# Side-chain substitutions in a minibinder for an archaeal cytidyltransferase-like protein

The target is a cytidyltransferase-like domain-containing protein from Archaea, and the chain shown may represent just one domain. The site comprises one face of a helix, the loop that follows it and an adjoining strand.

Target sequence: MKRVCLGGTFDVLHAGHARLLDAALAAGERLVIGLASDKFAASRRPSGRELAPYGERERALRDWFASRGALDRVEIVSLAEEWGPAAEGADIDGIVVSEGTREAAARLNARRFARGLAVLEVVTVPHLLAADGLPVSASRIRAGEIDADGRQA

Starting binder sequence: SAKILNEFQYQFVLMLMFLLRELDSEGAKEEKEKRLFAYYVREAKKKGMDTSNWKLEDLAEAAKELQ

Backbone model:
Amino acid sequence: MKRVCLGGTFDVLHAGHARLLDAALAAGERLVIGLASDKFAASRRPSGRELAPYGERERALRDWFASRGALDRVEIVSLAEEWGPAAEGADIDGIVVSEGTREAAARLNARRFARGLAVLEVVTVPHLLAADGLPVSASRIRAGEIDADGRQA
Amino acid sequence: SAKILNEFQYQFVLMLMFLLRELDSEGAKEEKEKRLFAYYVREAKKKGMDTSNWKLEDLAEAAKELQ
Repeated sequence: MKRVCLGGTFDVLHAGHARLLDAALAAGERLVIGLASDKFAASRRPSGRELAPYGERERALRDWFASRGALDRVEIVSLAEEWGPAAEGADIDGIVVSEGTREAAARLNARRFARGLAVLEVVTVPHLLAADGLPVSASRIRAGEIDADGRQA
Repeated sequence: SAKILNEFQYQFVLMLMFLLRELDSEGAKEEKEKRLFAYYVREAKKKGMDTSNWKLEDLAEAAKELQ
């Protein structure tokens, strides 16, 4: 595919995010990452949950792609709401999601189909399981239950 | 009886569910449903699936069960 998109908060990058980002690099020549603004990300989280500021989350993503020589393939855009550019743009061929976010891809594609836009190809990445058989997540890492590779602390 | 859905099938069930929420016109809704189902069957055949017994009504039932 020429261009693929994905969205997320990307709070505390971990191995599950790396699988998602690697799948995106394998699927598309160029990537458009919708990075949730601080306000949008806060509106979707459980009350009282910590969230790294947007600039810190963006820098971490840029550093991750730079470490793989792929930063020049990536455009990061701020999302104040769900899927603004991809819902309106015609120059995106696919979307990469996790098992936990596959409904967002379907919502976007339903909107695109209804508007006569091309349906995006959906790449669904399975959840990465930690050593205890539960999903890797930023909240578990911050709580000290697992490290960024899913190993118990 | 419920069927186990693979990820490809699950995406189209979810799309149908949200498509029905987006459309309020009965004529456009029926046309879009048929178009989406035809697209779904075509893509499934490309992946080597046996689609000979697939029906739009079964997809619609699965979409209601996910709500």

The 67-residue binder meets the site with its first two helices. Every substitution is in the binder, and every residue numbered above 100 belongs to the target. Each mutant is compared with the parent sequence, meaning the best design so far. All structures and effects on binding are a model's predictions, and none has been measured.

## 1. Leu19Arg

Leu19, on binder helix 1, rests against target Phe113. In the prediction, the Leu19Arg mutant looks like a worse binder than the parent sequence and is set aside. The model cannot place it reliably on the target. A charged side chain is probably a poor replacement for leucine against this nonpolar patch.

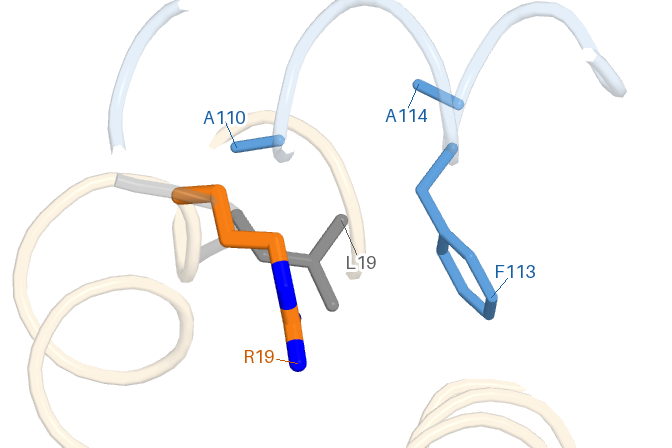
Leu19Arg beside target Ala110, Phe113 and Ala114, with the old side chain in gray, the new one in orange and target residues in blue. The close-ups each come from a single predicted structure, whose polar contacts are dashed; the discussion ignores those that don't recur across predictions.

## 2. Glu7Arg + Leu19Arg

Glu7, on helix 1, forms a salt bridge with target Arg102 and lies against Thr124, to which it is hydrogen bonded. Leu19 touches Phe113. Replacing both with arginine gives a predicted loss of affinity, and the parent sequence stays. No dependable binding geometry emerges. Arg7 might repel Arg102, but Leu19Arg is unfavorable by itself, so the share due to position 7 is unknown.

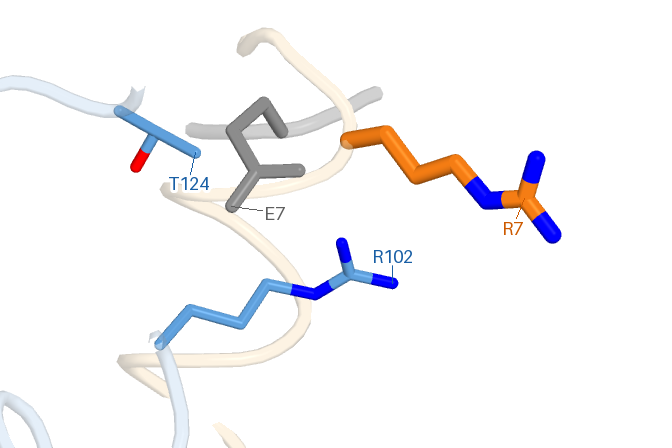
Glu7Arg near target Arg102 and Thr124, with the mutant superimposed on the parent's pose.

## 3. Glu43Gln

Glu43, on helix 2, has no lasting contact with the target. For the Glu43Gln mutant, modelled binding persists essentially unchanged, and the substitution is not kept. Gln43 also finds no partner, which suggests that the charge here matters little to the interface.

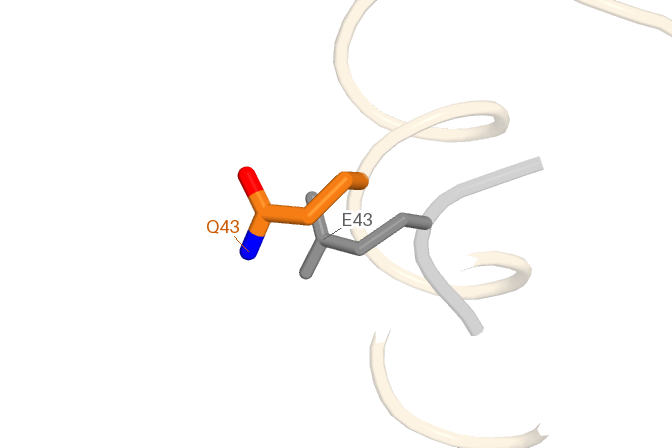
Glu43Gln, with no target residue near enough to be drawn.

## 4. Glu7Met

This mutant removes the carboxylate that links Glu7 to target Arg102 and Thr124. The predicted effect is an impairment, so glutamate stays. The mutant's position on the target is uncertain. Methionine is uncharged, and the result may reflect a preference for negative charge in the neighborhood of Arg102.

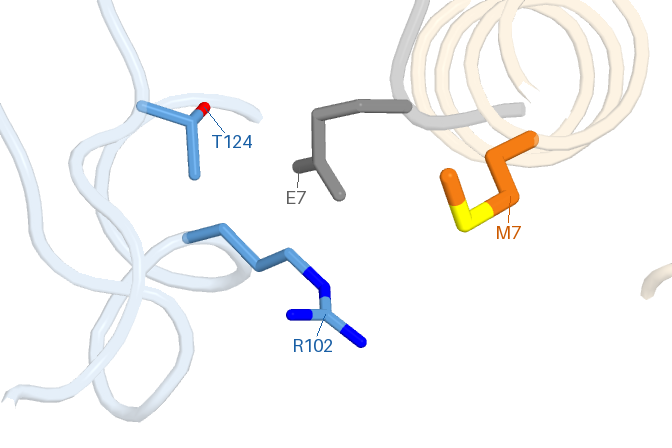
Glu7Met near target Arg102 and Thr124, overlaid on the parent's pose.

## 5. Met15Thr

Met15, on helix 1, reaches target Ala106, Asn109 and Val119. The Met15Thr mutant is predicted to be a better binder and becomes the parent sequence. Thr15 keeps the contact with Asn109 and exchanges the others for Ala110. A compact side chain, branched at its beta carbon, may fit against the target helix more easily than long, flexible methionine.

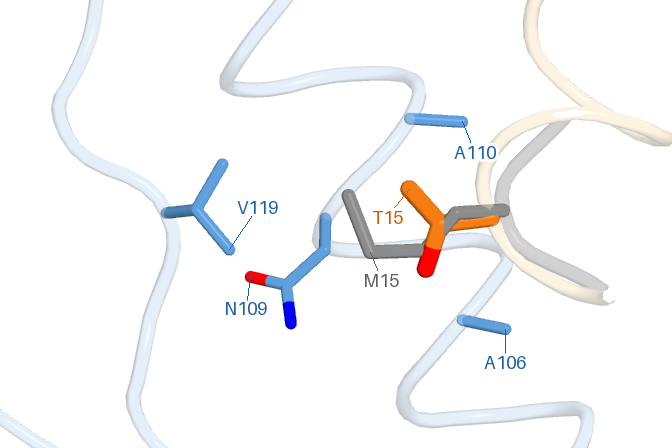
Met15Thr among target Ala106, Asn109, Ala110 and Val119.

## 6. Thr15Met + Tyr40Phe

Thr15 touches target Asn109 and Ala110, while Tyr40, on helix 2, leans on Val119. Together the substitutions bring a predicted affinity loss, and neither is kept.

Met15 resumes its earlier contacts, and Phe40 has no steady partner. Binder Tyr39 gains Phe113, while Lys32 leaves it and Glu7 no longer nestles against Thr124. Mutant 5 makes the return of methionine the likely cause, although Tyr40Phe may contribute.

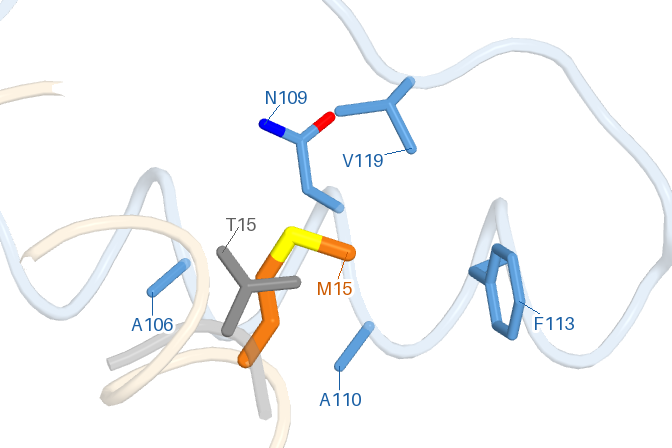
Thr15Met with target Ala106, Asn109, Ala110, Phe113 and Val119.

## 7. Phe12Tyr + Tyr40Met

Phe12, on helix 1, makes no consistent target contact, whereas Tyr40 touches Val119 in the target loop. For this mutant, predicted binding improves, and both substitutions enter the parent sequence.

Tyr12 now meets Val119, and Met40 does not engage the target. Binder Tyr39 gains Phe113, Lys32 loses it, and Glu7 gives up Thr124 altogether. Helix 1 may be the better place from which to cover Val119, but neither substitution can be credited alone.

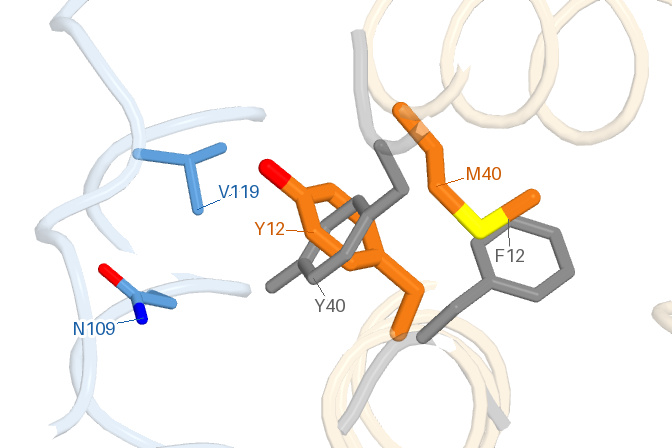
Phe12Tyr + Tyr40Met near target Asn109 and Val119.

## 8. Glu7Asp

Glu7 now holds only its salt bridge to target Arg102. Shortening it to aspartate is computed to make little difference, and glutamate is retained. Asp7 has no persistent contact, so the bridge seems dispensable in this parent. Taken with Glu7Met, this hints that charge matters more than an exact pairing, although the two mutants have different parents.

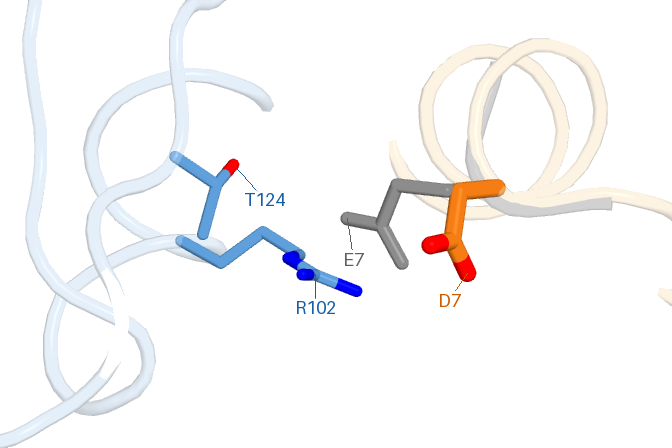
Glu7Asp beside target Arg102 and Thr124.

## 9. Gln11Met + Leu36Glu

Gln11, on helix 1, lies against Val122 in the target strand, and Leu36, on helix 2, against Phe113. In the model, the mutant looks like a far worse binder than the parent sequence and is dropped. It has no reliable bound arrangement. Burying a carboxylate against Phe113 would plausibly be costly, but losing the amide of Gln11 could also matter.

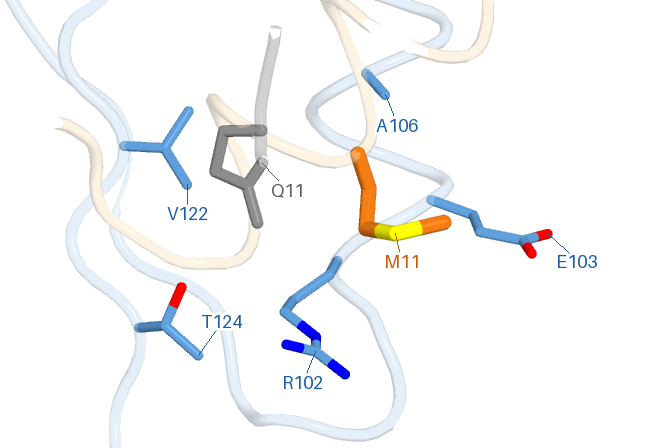
Gln11Met overlaid on the parent's pose, with target Arg102, Glu103, Ala106, Val122 and Thr124.

## 10. Arg35Ser + Tyr39Phe

On helix 2, Arg35 and Tyr39 both touch target Phe113. Tyr39 also contacts Val119 and hydrogen bonds to its backbone. Predicted affinity is on a par with that of the parent sequence, which stays.

Ser35 still reaches Phe113, and Phe39 sits against Phe113, Ala118 and Val119. The ring at position 39 may therefore matter more than its hydroxyl, or the added packing may offset the lost hydrogen bond.

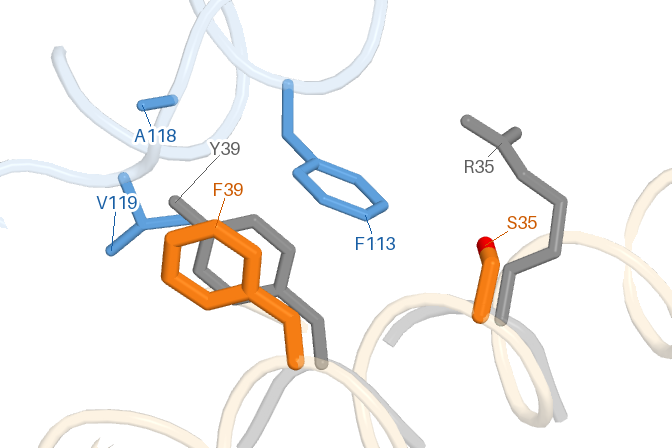
Arg35Ser + Tyr39Phe with target Phe113, Ala118 and Val119.

## 11. Thr15Ile + Glu30Arg

Thr15 contacts target Asn109 and Ala110, while Glu30, on helix 2, has no regular partner. Binding is expected to remain about the same, and neither substitution is carried forward.

Ile15 keeps threonine's contacts and adds Ala106, and Arg30 stays unengaged. Binder Leu14 gains Ala106 as Leu19 loses Ala114. Isoleucine shares threonine's beta branch, which suggests that shape counts for more than the hydroxyl at position 15.

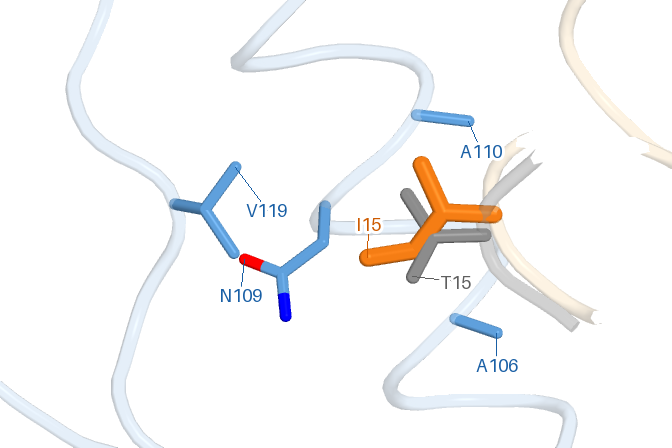
Thr15Ile among target Ala106, Asn109, Ala110 and Val119.

## 12. Phe18Met

Phe18, on helix 1, covers Glu103, Ala106 and Arg107 of the target helix. Phe18Met is predicted to be roughly neutral, and phenylalanine stays. Met18 covers the same residues, although binder Leu19 loses Ala114. A sizeable nonpolar side chain appears sufficient here, with or without a ring.

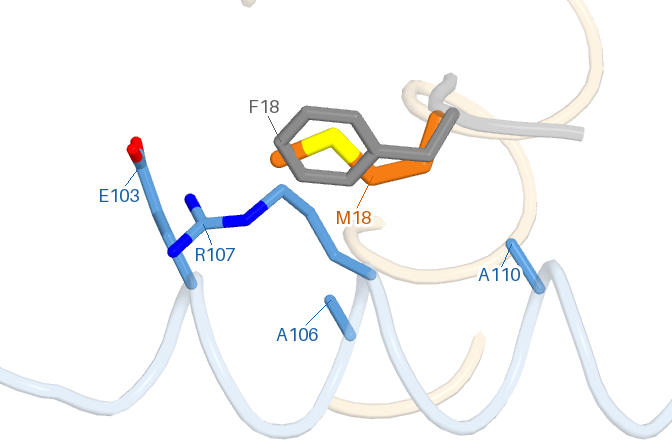
Phe18Met beside target Glu103, Ala106, Arg107 and Ala110.

## 13. Tyr10Gly + Tyr12Trp

On helix 1, Tyr10 rests on target Arg102 and Tyr12 on Val119. The mutant is modelled as a much worse binder than the parent sequence and is discarded. Its placement is too uncertain to assign contacts. Glycine removes a side chain and tends to destabilize helices, while tryptophan may crowd the target loop. Either or both could be responsible.

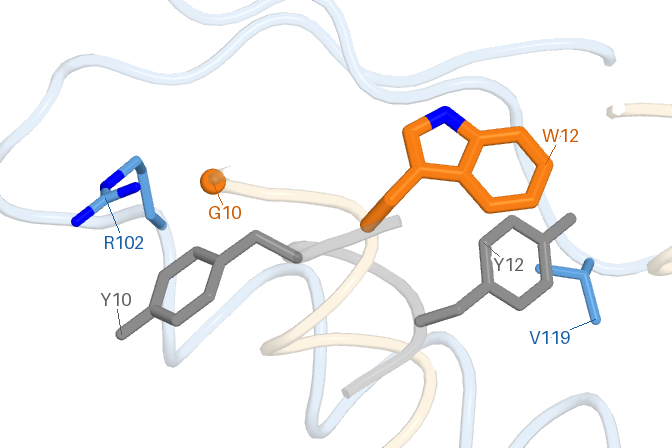
Tyr10Gly + Tyr12Trp with target Arg102 and Val119.

## 14. Gln11Trp + Phe18Met

Gln11 touches target Val122, and Phe18 spans Glu103, Ala106 and Arg107. The pair produces a large predicted loss of affinity and is not kept.

Trp11 meets Arg102 instead of Val122, and Met18 has no stable contact. The salt bridge from Glu7 to Arg102 disappears, as does the contact of Leu19 with Ala114. Since Phe18Met alone is tolerated, Gln11Trp is implicated, by itself or in combination. Its bulky ring may displace helix 1.

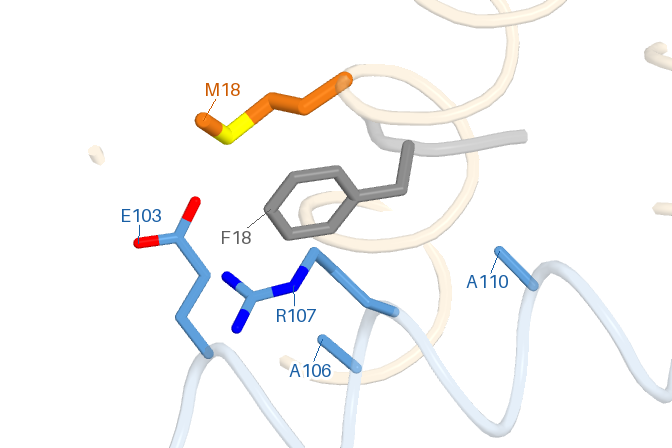
Phe18Met in the double mutant, with target Glu103, Ala106, Arg107 and Ala110.

## 15. Tyr10Trp

Tyr10 lies against target Arg102. For the Tyr10Trp mutant, computed binding is about unchanged, and tyrosine is retained. Trp10 makes no sustained contact, so this packing seems to contribute little. The predicted loss in mutant 13 thus more likely comes from glycine's flexibility or from Trp12.

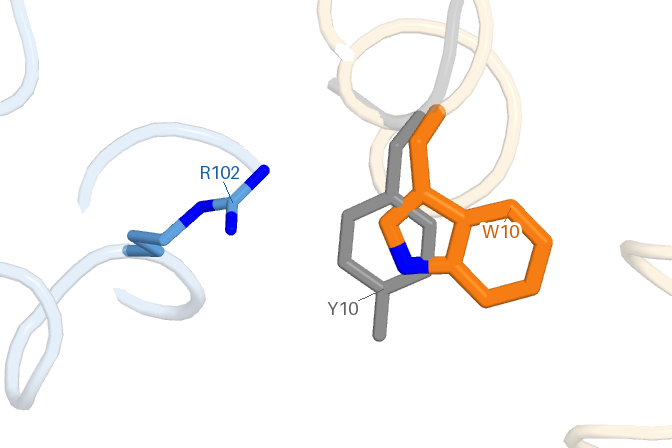
Tyr10Trp next to target Arg102.

## 16. Lys32Thr

Lys32, on helix 2, has no steady hold on the target in this parent. Lys32Thr gives a predicted improvement and joins the parent sequence. Thr32 has no regular target partner either, so the contacts do not explain the gain.

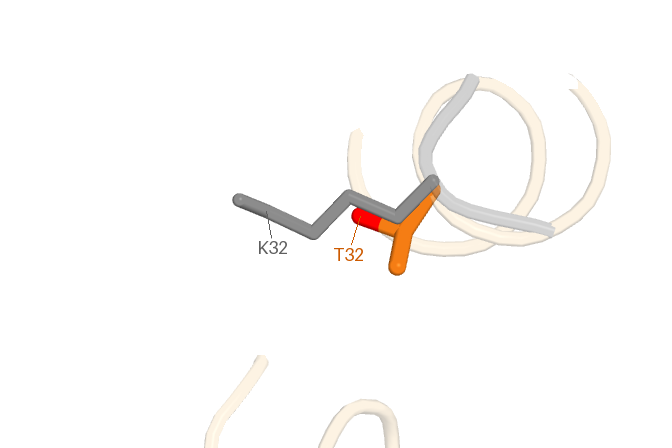
Lys32Thr, with no target residue within drawing distance.

## 17. Tyr12Phe + Arg35Leu

Tyr12 contacts target Val119, and Arg35 contacts Phe113. In the prediction, this mutant looks like a far worse binder, and the parent sequence stands. No trustworthy complex is obtained.

Losing the hydroxyl at position 12 may contribute, which would agree with mutant 7. Mutant 10 suggests that arginine is not essential at position 35, but leucine could be unsuitable where serine is accepted. The two effects cannot be separated.

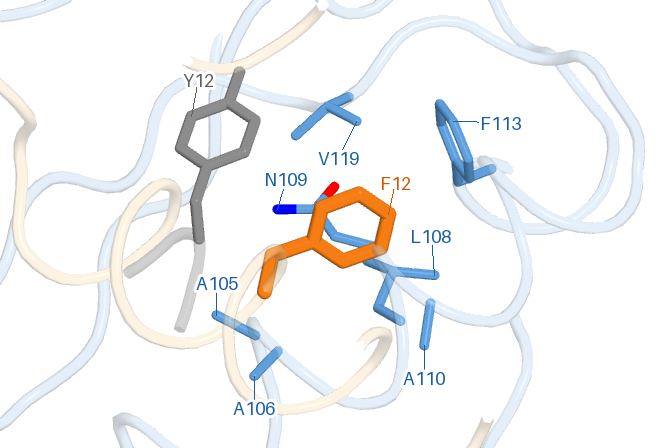
Tyr12Phe superimposed on the parent's pose, with target residues including Ala106, Asn109, Phe113 and Val119.

## The best design and what the target favors

The best design is mutant 16, which carries Phe12Tyr + Met15Thr + Lys32Thr + Tyr40Met and is predicted to bind far better than the starting design.

Final binder sequence: SAKILNEFQYQYVLTLMFLLRELDSEGAKEETEKRLFAYMVREAKKKGMDTSNWKLEDLAEAAKELQ

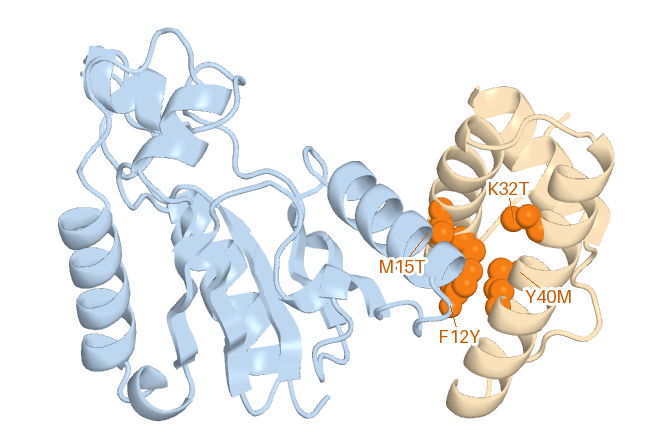
The final complex, with the target in pale blue, the binder in pale orange and side chains that differ from the start as orange spheres.

The predictions favor close, largely nonpolar packing along the target helix. Binder position 15 does best with a beta-branched residue, threonine or apparently isoleucine, facing Asn109 and Ala110. Position 18 accepts phenylalanine or methionine. Leu19, Leu36 and an aromatic ring at position 39 gather around target Phe113, with Arg35 alongside. Tyr12, favored together with Met40, joins Tyr39 on target Val119, while Gln11 meets Val122. Threonine is preferred to lysine at position 32 for reasons that remain unclear.

Near target Arg102, the predictions accept either acidic residue at position 7 and either tyrosine or tryptophan at position 10. Binder Leu14 also touches Arg102, and Lys47 forms a salt bridge with target Glu121, but neither is tested by substitution.

The predictions disfavor arginine at position 19, methionine at positions 7 and 15, and probably tryptophan at position 11. Gln11Met + Leu36Glu, Tyr10Gly + Tyr12Trp and Tyr12Phe + Arg35Leu all bring large predicted losses and are best avoided as pairs, although the part played by each member is unresolved.